Researcher: How does a small helical binder cover exposed greasy side chains while satisfying the charged and polar groups around them? That is the problem posed by this site on a STAS/SEC14 domain-containing protein from Hymenobacter.

Target: MRPDIPTLYFENQAARILEDPAGYLRVIWKPQERDHLTFSSVFNHMAQALQRHGWSKILVDQRHMSAFNTVEQQWIVREWLPRAVLDGGYRFGAVIVAEDVFTRLATAYVTTSVQNLPLVYRTFSDEASAAAWLQQQR

Starting binder: QKKRKLNSSDIEEEFLELYEQLAAELEDEADDELLEEFRENFKEFRKSGGKDPKIRKRFRRIMQRLFKKLKKRRKRKR

Modeller: All structures and binding effects here are predicted, not measured. Each design modifies the working design, the best so far.

Researcher: Take p.Arg56Gly, p.Arg60Ile and p.Leu70Glu together. Both binder arginines hydrogen-bond to the backbone of target Thr112, and Leu70 touches target Phe102. Is this a stronger binder?

Modeller: No, it is predicted to be far weaker. Gly56 has no lasting contact, Ile60 touches target Tyr109 and Ser113 but not Thr112, and Glu70 puts a charge beside Phe102. Any of these could contribute.

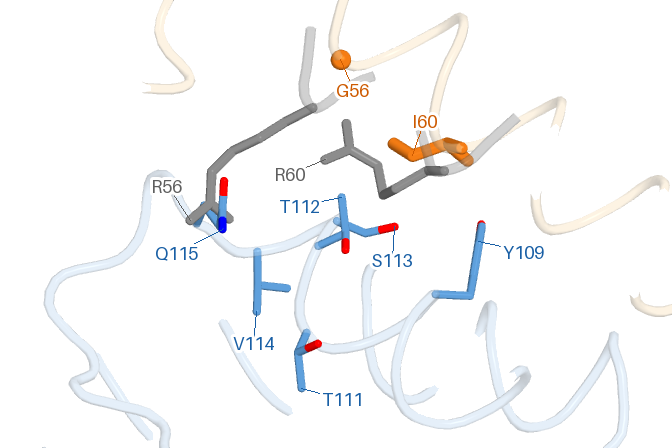
Swaps p.Arg60Ile and p.Arg56Gly near target Tyr109, Thr112 and Gln115, with old side chains gray, new ones orange and target residues blue. Throughout, dashed lines are the polar contacts of just the one model drawn; a bond that most other predictions lack is treated as absent in the text.

Researcher: Binder Glu14 forms a salt bridge with target Arg104. Might p.Glu14Gln weaken binding?

Modeller: Yes, greatly, in the prediction. Gln14 hydrogen-bonds to target Thr123, but a neutral amide apparently cannot replace the charge pairing.

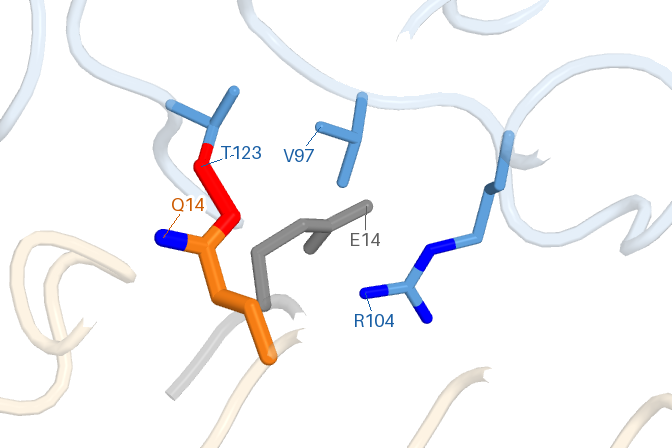
Swap p.Glu14Gln with target Arg104 and Thr123.

Researcher: Binder Ser9 has no steady partner, Leu66 grazes target Leu105, and Lys71 lies against target Phe102. Do p.Ser9Val, p.Leu66Pro and p.Lys71Asn do anything together?

Modeller: They sharply weaken predicted binding, and no reliable bound arrangement emerges. Proline may disrupt the third helix, though its effect is not isolated.

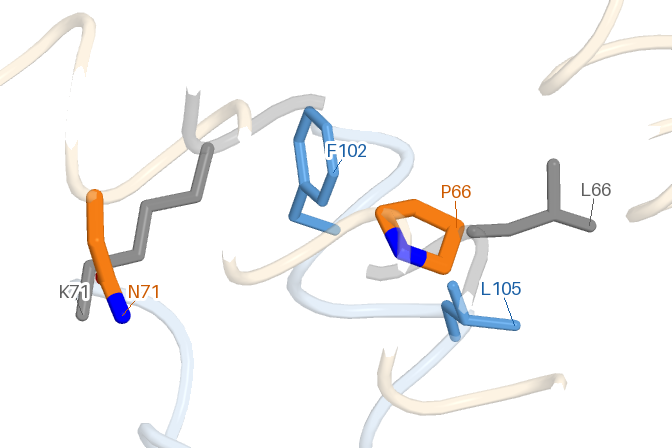
Swaps p.Leu66Pro and p.Lys71Asn with target Phe102 and Leu105.

Researcher: What does p.Leu70Arg do to affinity, given that the leucine touches target Phe102?

Modeller: It lowers predicted affinity a great deal. Arg70 keeps that contact and pairs with target Asp100, but the binder shifts, losing contacts with target Arg122, Thr112 and Tyr109. The new salt bridge seems not to repay that displacement.

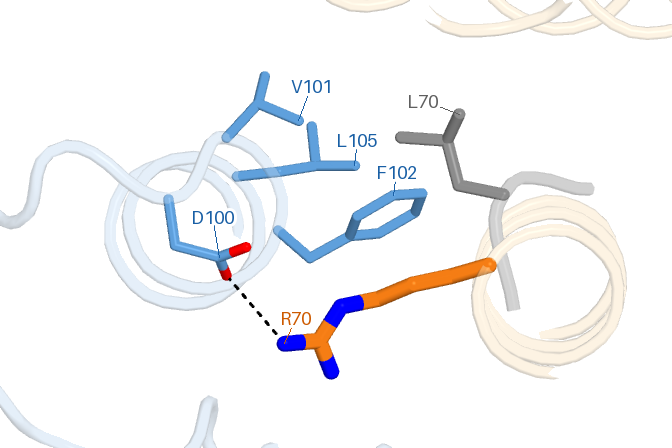
Swap p.Leu70Arg with target Asp100 and Phe102.

Researcher: Binder Lys51 hydrogen-bonds through its backbone to target Gln115, which Asp52 brushes, while Arg74 meets target Asp100 and Phe102. Do p.Lys51Asn, p.Asp52Arg and p.Arg74Asn make a stronger binder?

Modeller: No, a much weaker one is expected. The Gln115 hydrogen bond and Asp100 salt bridge disappear, as does binder Asp10's pairing with target Arg122. These losses probably add up.

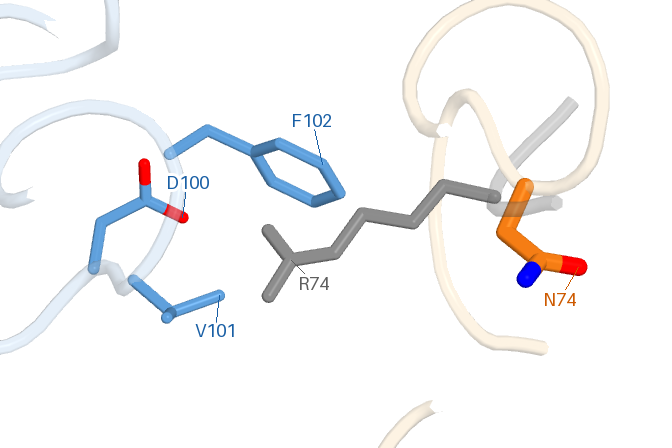
Swap p.Arg74Asn with target Asp100 and Phe102.

Researcher: Binder Arg60 lies across target Tyr109, Thr112 and Ser113, with that backbone hydrogen bond. Could you tell me whether p.Arg60Leu weakens binding?

Modeller: It is predicted to strengthen it, in fact, and this becomes the working design. Leu60 keeps all three neighbors. Binder residues 56 and 60 both lose their hydrogen bonds to Thr112, but binder Phe15, Phe45 and Gln64 gain contacts with target Ala108, Thr112 and Gln73, respectively. A compact nonpolar side chain probably fits this patch better.

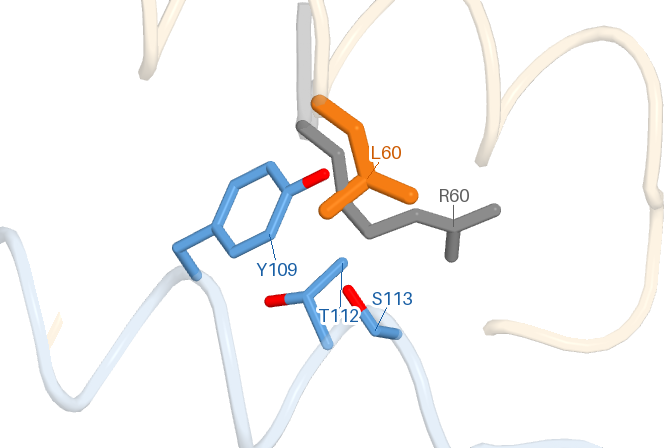
Swap p.Arg60Leu with target Tyr109, Thr112 and Ser113.

Researcher: Binder Lys68 makes no lasting contact. Does p.Lys68Glu matter at all?

Modeller: Not really; it is computed as neutral and is not kept. Glu68 hydrogen-bonds to target Thr70, perhaps merely replacing a bond to water.

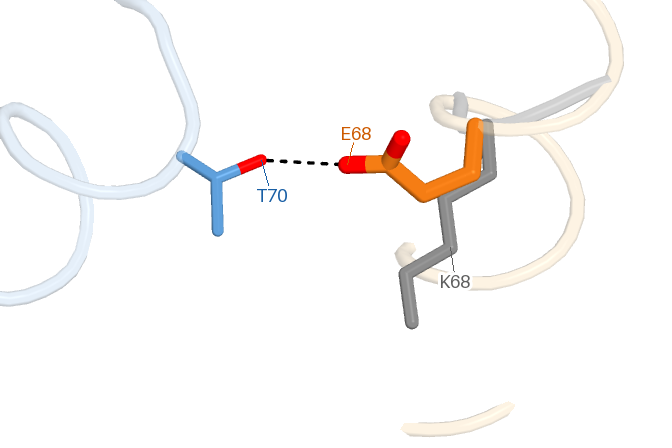
Swap p.Lys68Glu with target Thr70.

Researcher: Glu14 pairs with target Arg104, Met63 spans target Leu105, Ala108, Tyr109 and Thr112, and Phe67 covers target Phe102, Leu105 and Ala106. What do p.Glu14Pro, p.Met63Gly and p.Phe67Met do to affinity?

Modeller: Predicted affinity falls steeply, and the binder shifts. The salt bridge goes, Gly63 only skims Leu105, and Met67 retains just Phe102. Lost charge, lost packing and less stable helices are all plausible causes.

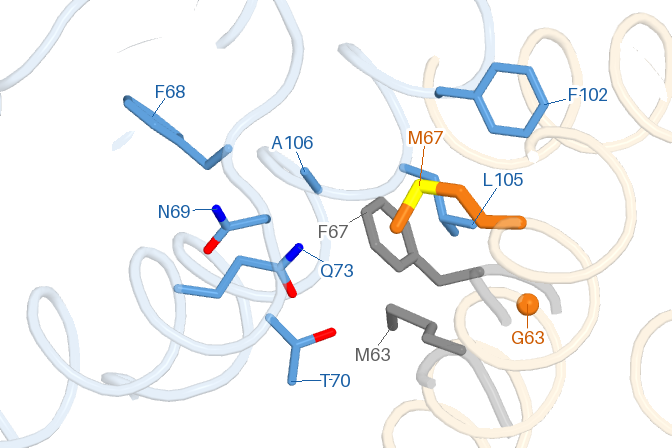
Swaps p.Phe67Met and p.Met63Gly with target Phe102, Leu105 and Ala106.

Researcher: Binder Asp10 forms a salt bridge with target Arg122. Is p.Asp10Gln stronger?

Modeller: No, it is predicted to be equivalent, so Asp10 stays. Gln10 hydrogen-bonds to the same arginine, which apparently suffices at this loop.

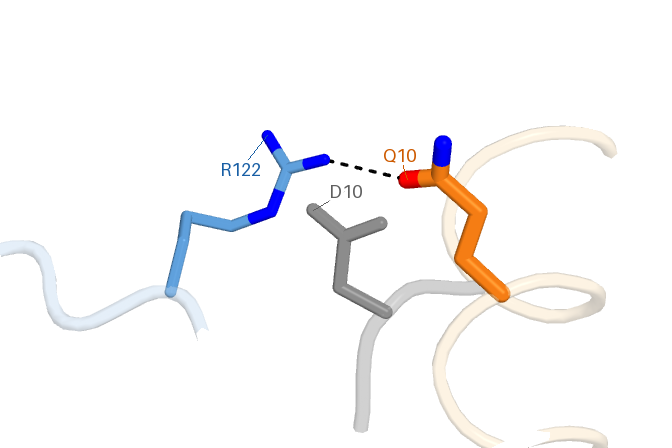
Swap p.Asp10Gln with target Arg122.

Researcher: Binder Glu25 rests against target Val101. I wonder whether p.Glu25Asp is weaker.

Modeller: Yes, it is modelled as weaker. Asp25 still touches Val101, but binder Gln21 stops nestling against target Arg104. Aspartate's shorter chain and poorer helix preference may be responsible.

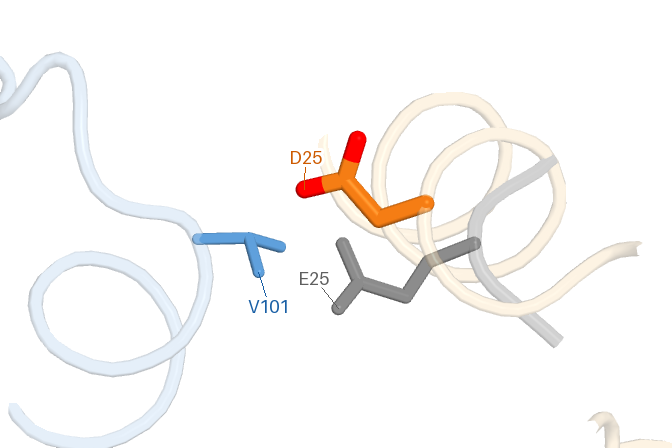
Swap p.Glu25Asp with target Val101.

Researcher: Gln21 itself touches target Val101 and hydrogen-bonds to target Arg104 and the Glu99 backbone. Does p.Gln21Ser change anything?

Modeller: Not really; predicted binding holds, and the swap is not kept. Ser21 retains only the Val101 contact, suggesting that those hydrogen bonds contribute little overall.

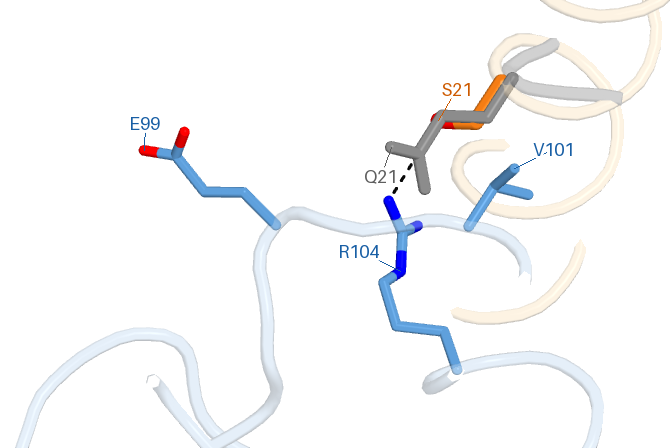
Swap p.Gln21Ser with target Glu99, Val101 and Arg104.

Researcher: Leu60 sits against target Tyr109, Thr112 and Ser113. What does p.Leu60Phe do to affinity?

Modeller: It lowers it greatly in the model. Phe60 keeps Tyr109 and reaches target Gln74 but leaves Thr112 and Ser113, while binder Met63 also loses Thr112. The ring is probably too bulky for leucine's place.

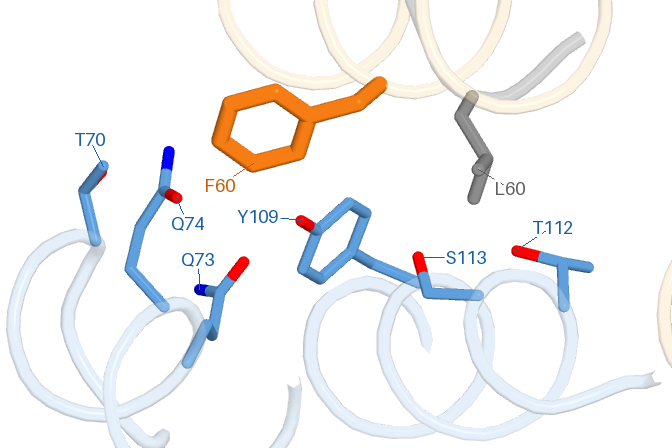
Swap p.Leu60Phe with target Gln74, Tyr109, Thr112 and Ser113.

Researcher: Asp10 pairs with target Arg122, while Leu22 and Glu25 touch target Val101. Is a design with p.Asp10Ser, p.Leu22Phe and p.Glu25Gln stronger?

Modeller: No, far weaker by prediction, with no dependable placement on the target. Crowding by Phe22 is conceivable, but there are no contacts to explain the result.

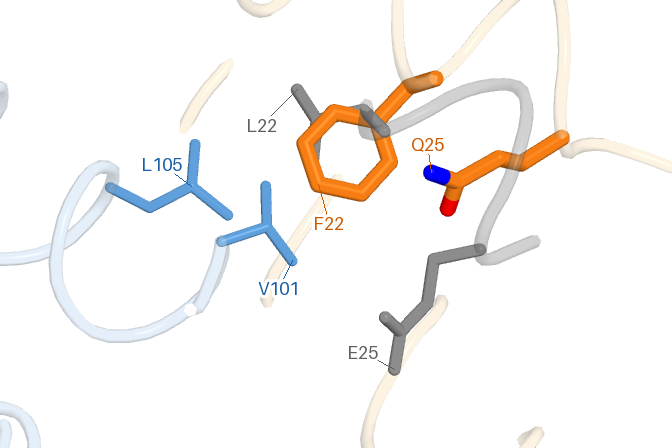
Swaps p.Leu22Phe and p.Glu25Gln with target Val101 and Leu105.

Researcher: Binder Leu6 has no steady partner, Phe15 touches target Ala108, and Arg56 lies against target Thr112 and Gln115. Might p.Leu6Val, p.Phe15Leu and p.Arg56Leu weaken binding?

Modeller: They are predicted to strengthen it, and all three enter the working design. Val6 grazes target Ser125, Leu15 brushes Ala108 and Thr112, and Leu56 rests on Thr112. Binder Glu14 also gains packing against target Arg104. A more nonpolar surround may suit Thr112, but no single swap can take the credit.

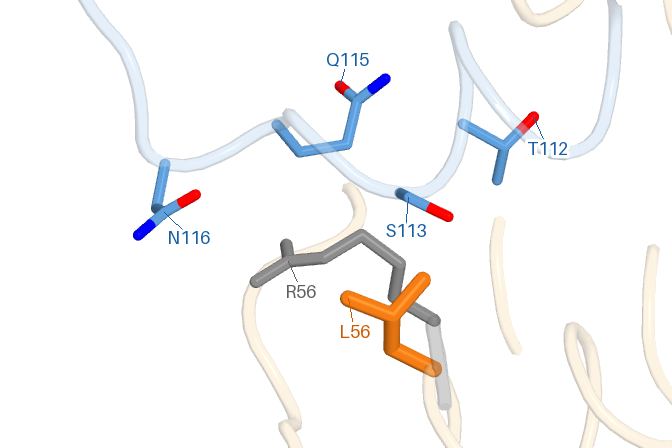
Swap p.Arg56Leu with target Thr112 and Gln115.

Researcher: Asp10 now only skims target Arg122. Gln21 hydrogen-bonds to target Glu99 and Arg104, and Gln64 bonds to target Gln73 while touching Tyr109. Do p.Asp10Gln, p.Gln21Glu and p.Gln64Leu affect binding?

Modeller: Yes, they badly weaken predicted binding, leaving the arrangement uncertain. Since p.Asp10Gln was neutral earlier, suspicion falls on the other two: Glu21 brings a like charge near Glu99, and Leu64 cannot hydrogen-bond to Gln73.

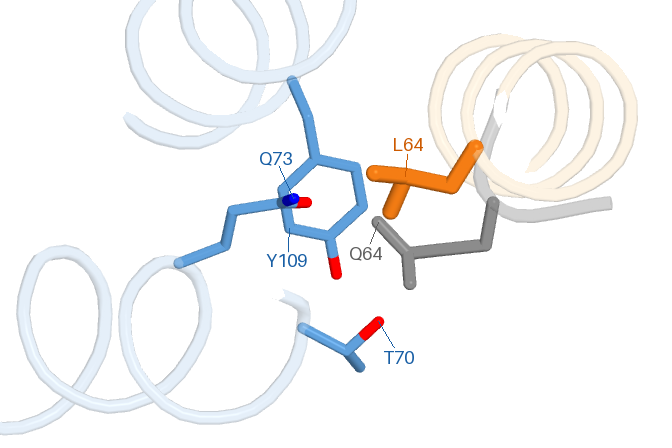
Swap p.Gln64Leu with target Gln73 and Tyr109, the variant overlaid on the earlier design's pose.

Researcher: Binder Asn7 shares a backbone hydrogen bond with target Ser125, Gln21 has those same partners, and Met63 covers target Leu105, Ala108 and Tyr109. What do p.Asn7Gln, p.Gln21Glu and p.Met63Gln do to affinity?

Modeller: Expected affinity drops heavily. Glu21 pairs with target Arg104 and Gln63 hydrogen-bonds to target Gln73, but the Ser125 bond goes, and binder Leu60 leaves target Thr112 and Ser113. New polar bonds seem poor compensation for disturbed packing, though the swaps cannot be separated.

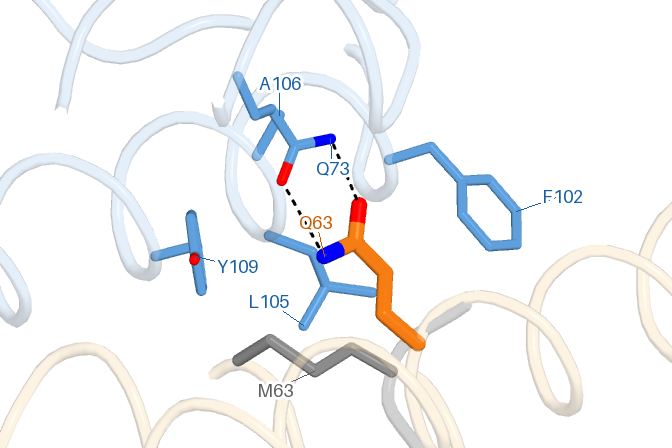
Swap p.Met63Gln with target Gln73, Leu105 and Tyr109, the old binder overlaid on the new pose.

Researcher: Leu15 lightly touches target Ala108 and Thr112. Is p.Leu15Asn stronger?

Modeller: No, it is predicted to be weaker. Asn15 makes no lasting contact, and Glu14 loses its packing against target Arg104. A nonpolar residue here may help seat the first helix.

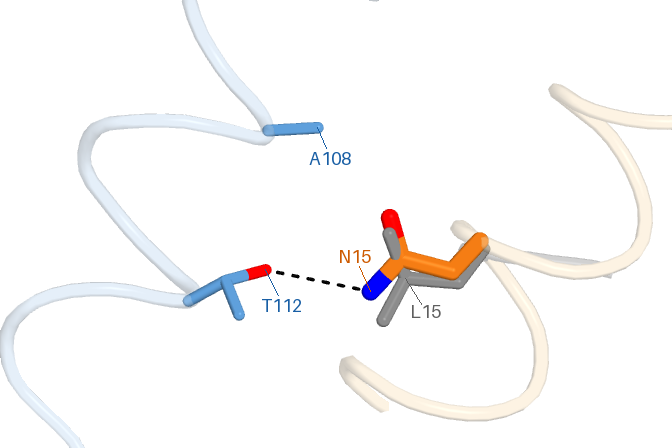
Swap p.Leu15Asn with target Ala108 and Thr112.

Researcher: Which design is best overall?

Modeller: The one carrying p.Leu6Val, p.Phe15Leu, p.Arg56Leu and p.Arg60Leu. It is predicted to bind far better than the start, with a confidently modelled interface.

Final binder: QKKRKVNSSDIEEELLELYEQLAAELEDEADDELLEEFRENFKEFRKSGGKDPKILKRFLRIMQRLFKKLKKRRKRKR

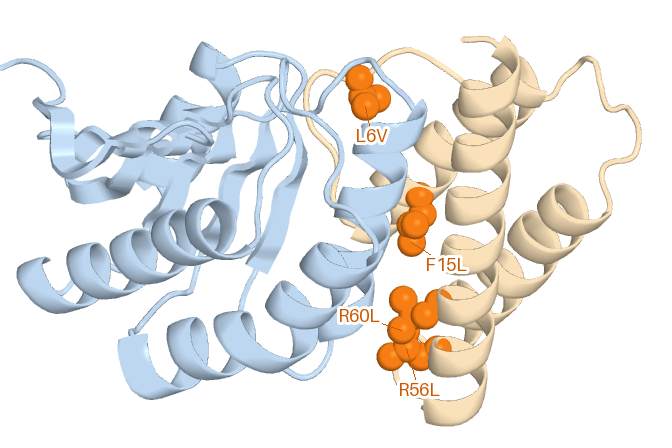
The final complex, with the target pale blue, the binder pale orange and side chains that differ from the start as orange spheres.

Researcher: What does this target want from a binder?

Modeller: The predictions favor nonpolar cover for the target helix from Val101 to Ser113. Binder Leu18, Leu22, Leu56, Leu60, Met63, Phe67 and Leu70 supply it, with single swaps supporting leucine at 60, 70 and the more peripheral 15.

Around that cover, they favor binder Glu14's negative charge against target Arg104, and glutamate over aspartate at 25. Binder Arg74 pairs with target Asp100, Gln64 bonds to target Gln73, and the backbone of binder residues 7 and 9 bonds to target Ser125 and Thr123, though none of these is tested alone. Binder positions 10, 21 and 68 tolerate some change.

They disfavor phenylalanine at 60, arginine at 70, asparagine at 15 and, less certainly, proline or glycine within the helices. An extra polar bond is not expected to help if it displaces the nonpolar contacts.